User: The target is an LpdD-like chaperone-like domain-containing protein from Eubacteriales, and the binder is an 87-residue minibinder.

Target: MSAHDTNIVLTQTTGRITVTLRAVFMGPDLCVLITGGEAPHLGAISCTSPEHPVETVRFVSHKEYHVTEMFAEHLRAVFGGNVAVLCGIHVDNITKEEIDETLALCRGLLSSLCARLKEETR

Starting design: NLNFDYRAMLRAMRAVAEEIVASDLDREEAEDILAAAMREYLRENGEDEESDEQLRTDARFDLDIAREWKEYYRYYGGDDDAAASFQ

The predicted pose of the binder on its target:
Amino acid sequence: MSAHDTNIVLTQTTGRITVTLRAVFMGPDLCVLITGGEAPHLGAISCTSPEHPVETVRFVSHKEYHVTEMFAEHLRAVFGGNVAVLCGIHVDNITKEEIDETLALCRGLLSSLCARLKEETR
Amino acid sequence: NLNFDYRAMLRAMRAVAEEIVASDLDREEAEDILAAAMREYLRENGEDEESDEQLRTDARFDLDIAREWKEYYRYYGGDDDAAASFQ
């Protein structure tokens, strides 16, 4: 726990789409913000803890809950504190291939986050 | 593991998930098949520490996405129309 005041910032790009993950510790708890693409705005929020299954708020016409729920489910399994995950990803005229690549990119960011959390929390 | 390339794994598994969904297997059987494929991919790439529960979570996620795409294609017809509705 020696680096508790270090925010985690991870960025990855696939084609024209860049996604940035920012994780901020709130004492023993974690807030993860995921933004990507062009002019993103908040599409979904998922929250969980070891004692509470994942709960999600979805804003109308937004599918970011796939990302926030994926993060929350995996983080619940490996992180001992309360977790909030927020996601907004927007790309005009996005294609199916671009959506699939963005989802894969987000799963990669999750793996990187989990590796960093193992280094910074015990 | 280190910087295991989950992007590459999910690219490979995307096609598998779409084939599984096209086969109309029941949900549990589909998850078993895809999770096993993911486990084999991880083993071939030297990664040994995803729990079975985490792999089933990944498989469920990929299958749910593939099912939504199948439904959008049926309803909207083309990739671009489906993508607009999916996002």

How does the binder sit?

Model: All structures and outcomes here are computed, so experiments might show something different. The binder rests mainly on the target's helices. Its first helix faces the stretch from target Lys96 to Ser111, with arginines meeting Asp100 and Glu101. Its third helix runs past target Lys63, His66, Met70 and His74, and its tail reaches Ile94 and Ile99.

User: Take Y72H+Y73Q. Binder Tyr72 hydrogen-bonds to target Lys63, and Tyr73 lies against target Lys96. Is this mutant predicted to bind worse than the start, our baseline?

Model: Yes, far worse. The model cannot place it reliably. Smaller side chains may cover the lysines' hydrocarbon stems less well, though the two effects cannot be separated.

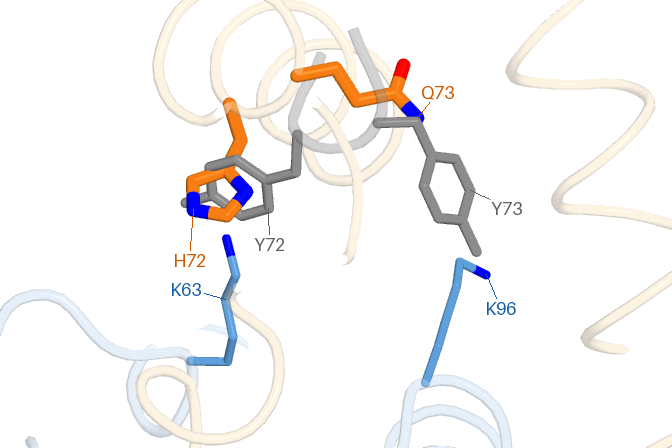
Y72H+Y73Q beside target Lys63 and Lys96, with old side chains gray, new ones orange and target residues blue. Dashes in these pictures mark polar contacts in a single prediction; the description keeps to bonds found in a majority of the models.

User: In the tail, Ala83 touches target Thr95 and Phe86 touches target Ile99. How does A83V+F86E affect the computed favourability of binding?

Model: It goes down. Val83 has no lasting contact, Glu86 only grazes target Glu64, Ile89 and His90, and binder Tyr72 leaves Lys63. A charge probably suits this greasy patch poorly, although A83V may contribute.

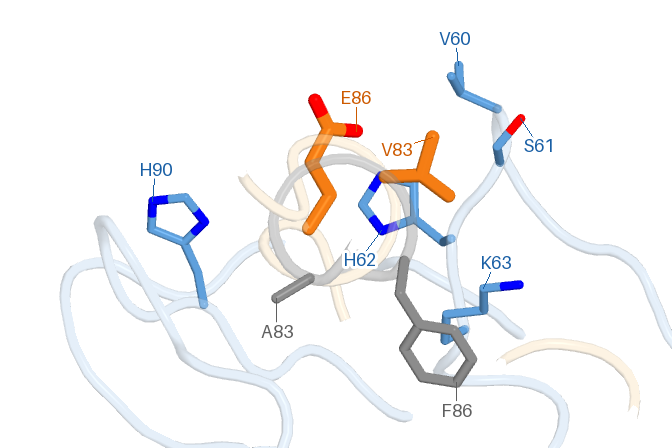
A83V+F86E near target His62, Lys63 and His90, with the old binder laid onto the new pose.

User: Glu28, in the binder's second helix, has no lasting target contact. Is E28D predicted to be better, worse or a tie?

Model: A tie. Asp28 keeps the charge and also stays clear of the target.

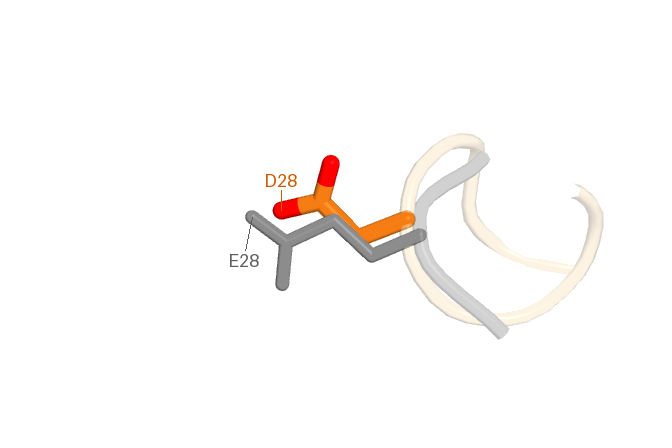
E28D, with no target residue close enough to draw.

User: Binder Glu18 forms a salt bridge with target Lys96 but sits near the like-charged Asp100. Binder Ile65 nestles against target His66 and Leu103. Is E18Q+I65V a predicted gain, loss or neutral change?

Model: A large loss, with no dependable pose. Valine may leave a gap in the packing and glutamine gives up the ion pair, but either could be responsible.

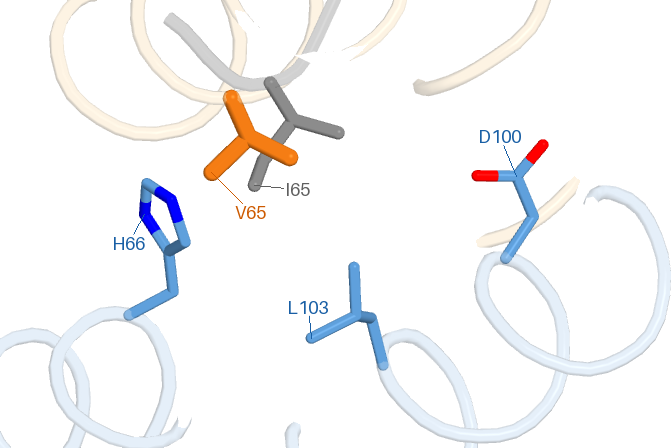
I65V near target His66, Asp100 and Leu103, with the mutant laid onto the baseline pose.

User: The binder's Asn1 has no persistent partner on the target. Is N1D expected to bind more strongly than the baseline?

Model: No, about equally. Asp1 finds no partner either, which probably makes the added charge harmless.

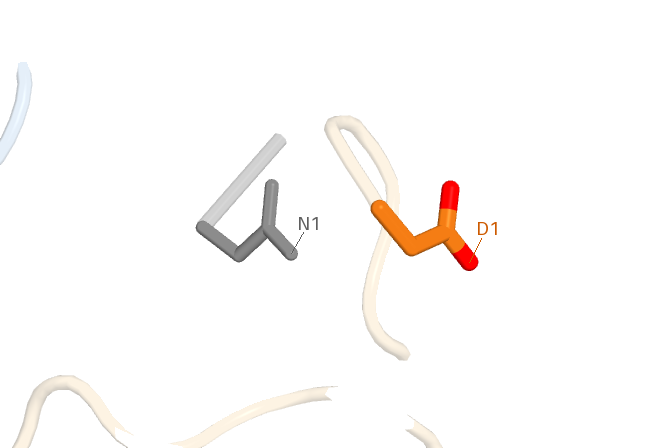
N1D, with the old binder laid onto the new pose and no target residue close enough to draw.

User: Binder Arg11 pairs with target Glu101, and binder Glu68 hydrogen-bonds to target Tyr65 and His66. Does R11Y+E68N weaken or strengthen the modelled grip?

Model: It weakens it greatly. Tyr11 touches Asp100 and hydrogen-bonds to Glu101, but Asn68 loses contact, perhaps being too short. The pose shifts, and although binder Arg7 picks up Glu101, binder Asp58 loses its salt bridge to target Arg107. Neither mutation can be blamed alone.

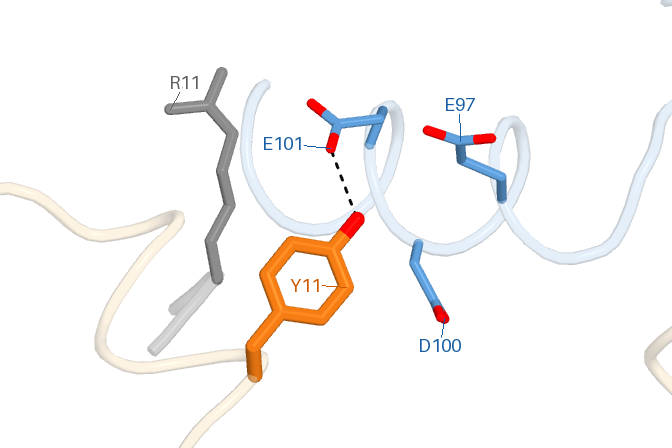
R11Y beside target Glu97, Asp100 and Glu101.

User: Binder Gln54 leans on target His74, while binder Asp58 hydrogen-bonds to that histidine and pairs with target Arg107. Is Q54G+D58E predicted to bind worse?

Model: Yes, worse. Glu58 keeps both links and reaches target Met70, but Gly54 only brushes Glu73 and His74. The binder shifts, pulling its Thr57 off His74 and its Phe61 off Met70. The longer acid may displace the helix, or glycine may loosen it.

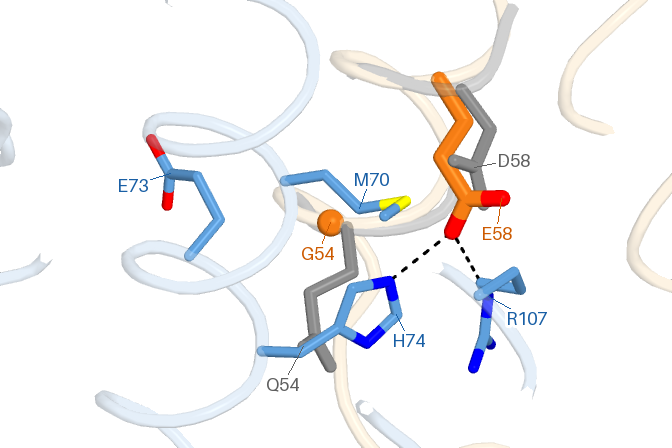
Q54G+D58E near target Met70, Glu73, His74 and Arg107, with the old binder laid onto the new pose.

User: Thr57, on the binder's third helix, also touches target His74. What does T57I do to the computed favourability of binding?

Model: It goes up, making this mutant the baseline. Ile57 contacts both His74 and Glu73, and binder Glu68 replaces Tyr72 against target Lys63. Isoleucine probably offers the histidine ring more nonpolar surface, and it generally suits helices better than threonine.

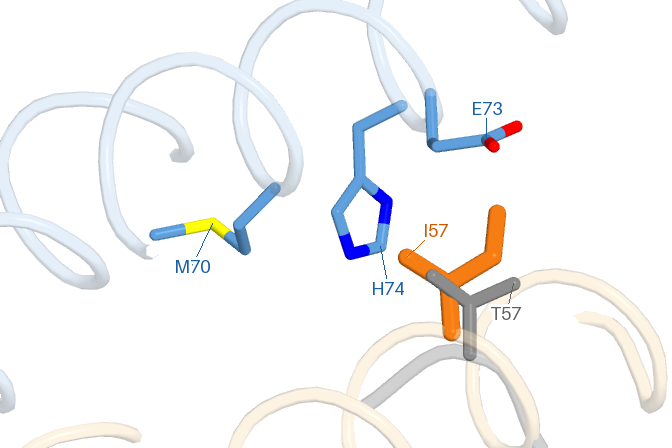
T57I beside target Met70, Glu73 and His74.

User: Binder Phe61 now sits against target His66, Met70 and Leu103. Would the predictions tag F61L better, worse or a tie?

Model: Worse. Leu61 keeps only Met70. Binder Glu68 also stops resting against His66, and binder Trp69 loses a hydrogen bond to target Asp100. The broad ring apparently spans a patch that leucine cannot.

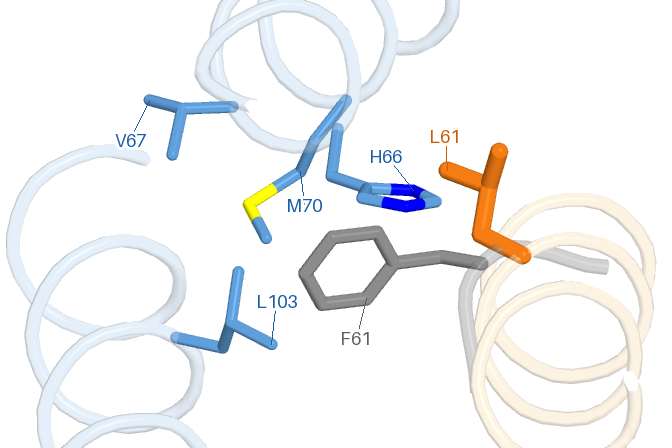
F61L among target His66, Val67, Met70 and Leu103.

User: Binder Arg7 hydrogen-bonds to target Thr14 and lies across Ala104 and Leu105. Binder Glu68 pairs with target Lys63 and hydrogen-bonds to Tyr65 and His66. Is R7Y+E68V a computed gain, loss or neutral change?

Model: A large loss. Tyr7 keeps the nonpolar contacts but drops the hydrogen bond, and Val68 merely skims His66. A new salt bridge from binder Asp62 to target Arg107 does not compensate. Losing Glu68's polar network is a plausible cause, though R7Y may share the blame.

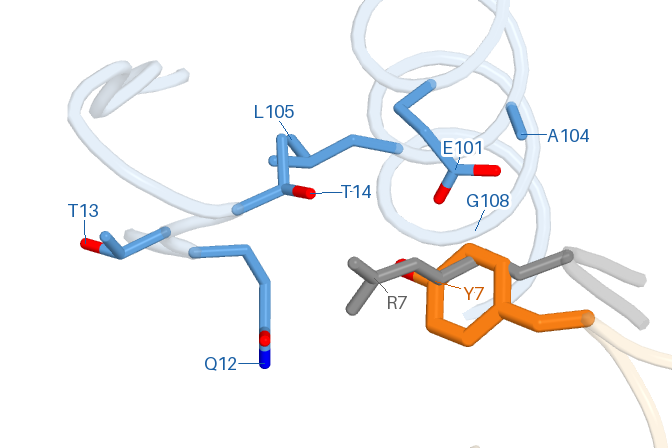
R7Y near target Thr14, Glu101, Ala104 and Leu105.

User: Binder Leu25 stays off the target, while Gln87 touches and hydrogen-bonds to target His90. Is L25V+Q87N predicted to bind more strongly?

Model: No, about equally. Val25 remains away from the interface, and Asn87 touches His90 without the hydrogen bond, suggesting that this bond contributes little.

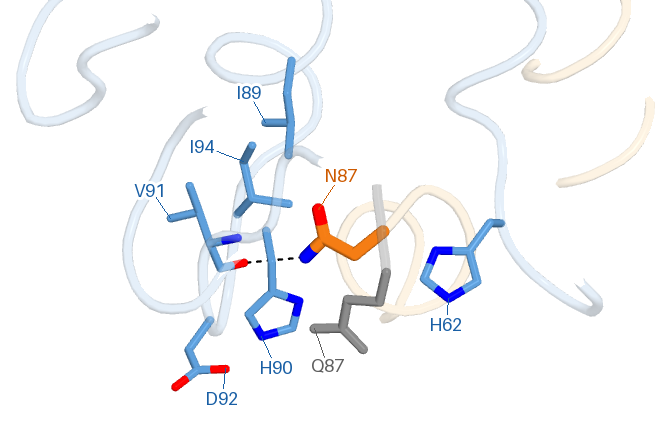
Q87N near target His62, His90 and Ile94.

User: Binder Arg14 forms a salt bridge with target Asp100, and Ile57 covers target Glu73 and His74. Does R14K+I57N weaken or strengthen the predicted hold?

Model: It weakens it sharply, leaving no trustworthy pose. Asparagine would sacrifice the nonpolar surface at 57, and lysine may not reproduce arginine's geometry, but their shares are unknown.

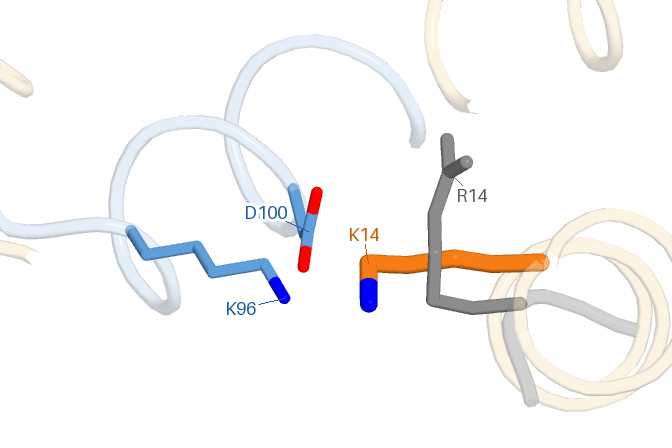
R14K beside target Lys96 and Asp100.

User: Binder Arg11 is paired with target Glu101, and binder Asp80 just grazes target Lys96. Is R11K+D80E expected to bind worse?

Model: No, about the same, so the baseline stays. Lys11 preserves the salt bridge, while Glu80 has no lasting contact. Either positive side chain seems adequate at 11.

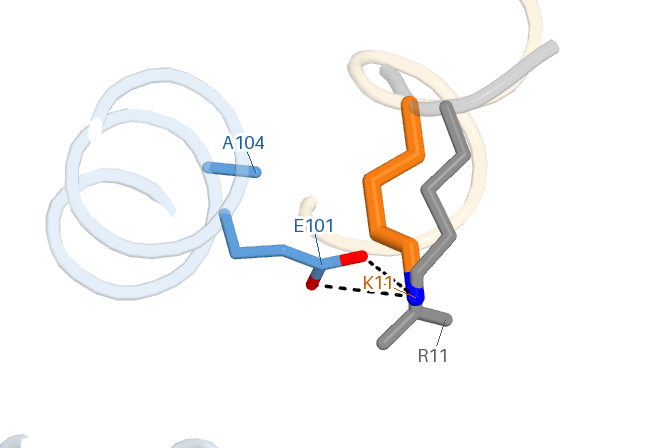
R11K beside target Glu101 and Ala104.

User: With binder Arg14 resting against target Asp100 and pairing with it, how does R14V affect the modelled favourability of binding?

Model: It goes down. Val14 hardly reaches Asp100, binder Trp69 loses its hydrogen bond to that residue, and binder Arg7 and Glu68 each shed some packing. This acidic spot seems to favor arginine's reach and charge.

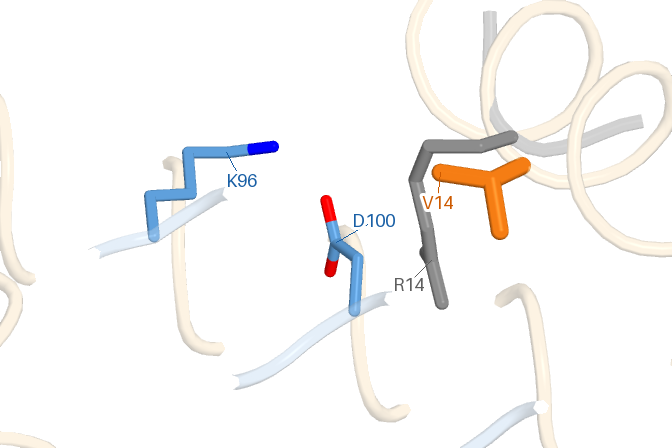
R14V beside target Lys96 and Asp100.

User: Binder Glu18 lies between an attraction to target Lys96 and a repulsion from Asp100, and Ala84 in the tail has no regular contact. Is E18A+A84F predicted to be better, worse or a tie?

Model: Better, and it becomes the baseline. Ala18 leaves the interface, while Phe84 settles against target Lys63 and Ile99. Binder Phe86 gains contacts with target Glu64 and Ile94, plus a backbone hydrogen bond to His62. The new ring may anchor the tail, and removing the repulsion may help, but neither is isolated.

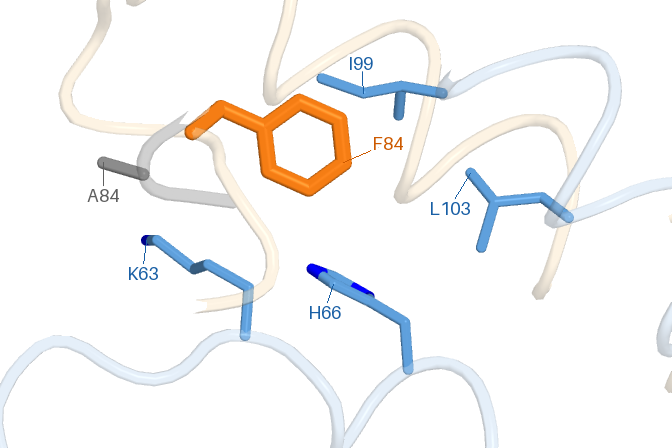
A84F near target Lys63, His66, Ile99 and Leu103, with the old binder laid onto the new pose.

User: Asp62, on the binder's third helix, has no sustained target contact. Is D62M a predicted gain, loss or neutral change?

Model: A large loss, and the model finds no convincing placement. The baseline's contacts don't explain this. Asp62 might support the binder's own fold or its charge complementarity with nearby target Arg107.

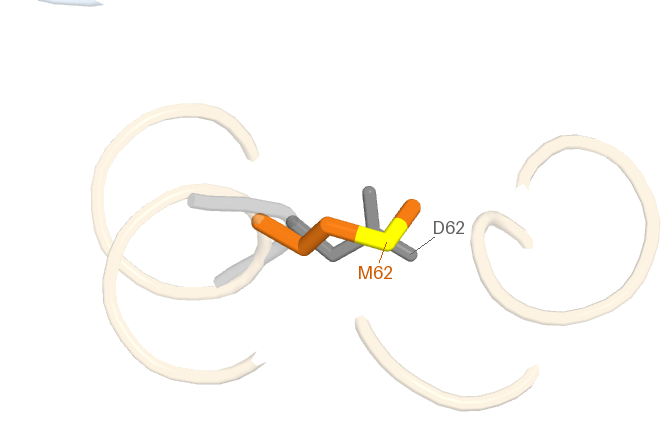
D62M, with the mutant laid onto the baseline pose and no target residue close enough to draw.

User: Binder Leu2 touches target Ala115, and Gln54 touches target His74. Is L2P+Q54F computed to bind more strongly?

Model: No, far more weakly, with no reliable pose. Proline could disturb the start of the chain, or phenylalanine could crowd His74. This pair cannot distinguish the two.

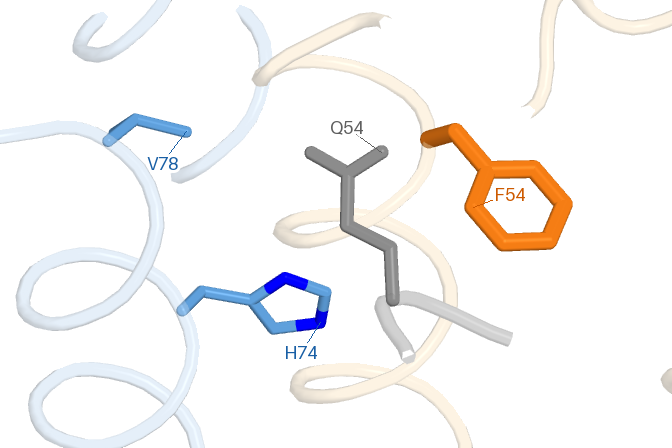
Q54F from the double mutant, laid onto the baseline pose near target His74 and Val78.

User: Does Q54F alone, replacing that glutamine against target His74, weaken or strengthen the predicted grip?

Model: It weakens it greatly, again without a credible pose. Q54F is therefore enough to account for the previous result, leaving L2P's effect unknown. A rigid ring may fit poorly where flexible, polar glutamine sits comfortably.

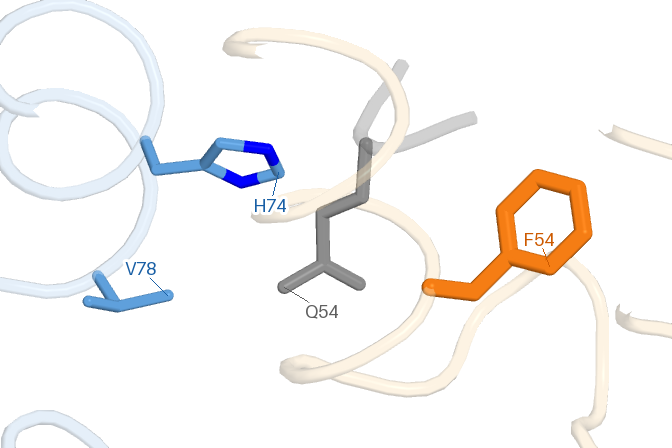
Q54F alone, laid onto the baseline pose near target His74 and Val78.

User: Which design comes out best overall?

Model: The one carrying E18A+T57I+A84F, which has a confidently modelled interface and is predicted to bind far better than the start.

Final design: NLNFDYRAMLRAMRAVAAEIVASDLDREEAEDILAAAMREYLRENGEDEESDEQLRIDARFDLDIAREWKEYYRYYGGDDDAAFSFQ

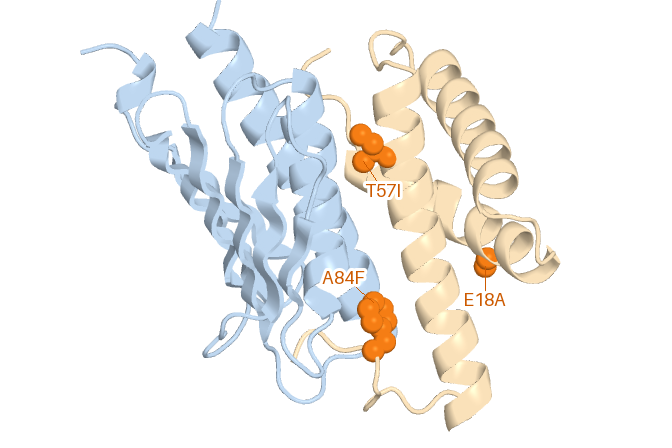
The final complex, with the target pale blue, the binder pale orange and side chains that differ from the start as orange spheres.

User: What does this target want from a binder?

Model: The predictions favor nonpolar packing flanked by matched charges. Single mutations support isoleucine at binder position 57 against target Glu73 and His74, phenylalanine at 61 across His66, Met70 and Leu103, and arginine at 14 facing Asp100. They also favor keeping the binder's Gln54 and Asp62, even though Asp62 has no lasting target contact.

Paired mutations give less certain support to phenylalanines at 84 and 86 around target Ile99, alanine at 18, a positive residue at 11 facing Glu101, and glutamate at 68 for Lys63, Tyr65 and His66. They likewise suggest retaining binder Arg7, Asp58, Ile65 and the tyrosines at 72 and 73, while positions 1, 25, 28, 80 and 87 tolerate conservative changes.

The predictions argue against shrinking the side chain at 14 or 61, putting phenylalanine at 54 or methionine at 62, and, more tentatively, stripping the acid from 68 or adding one at 86.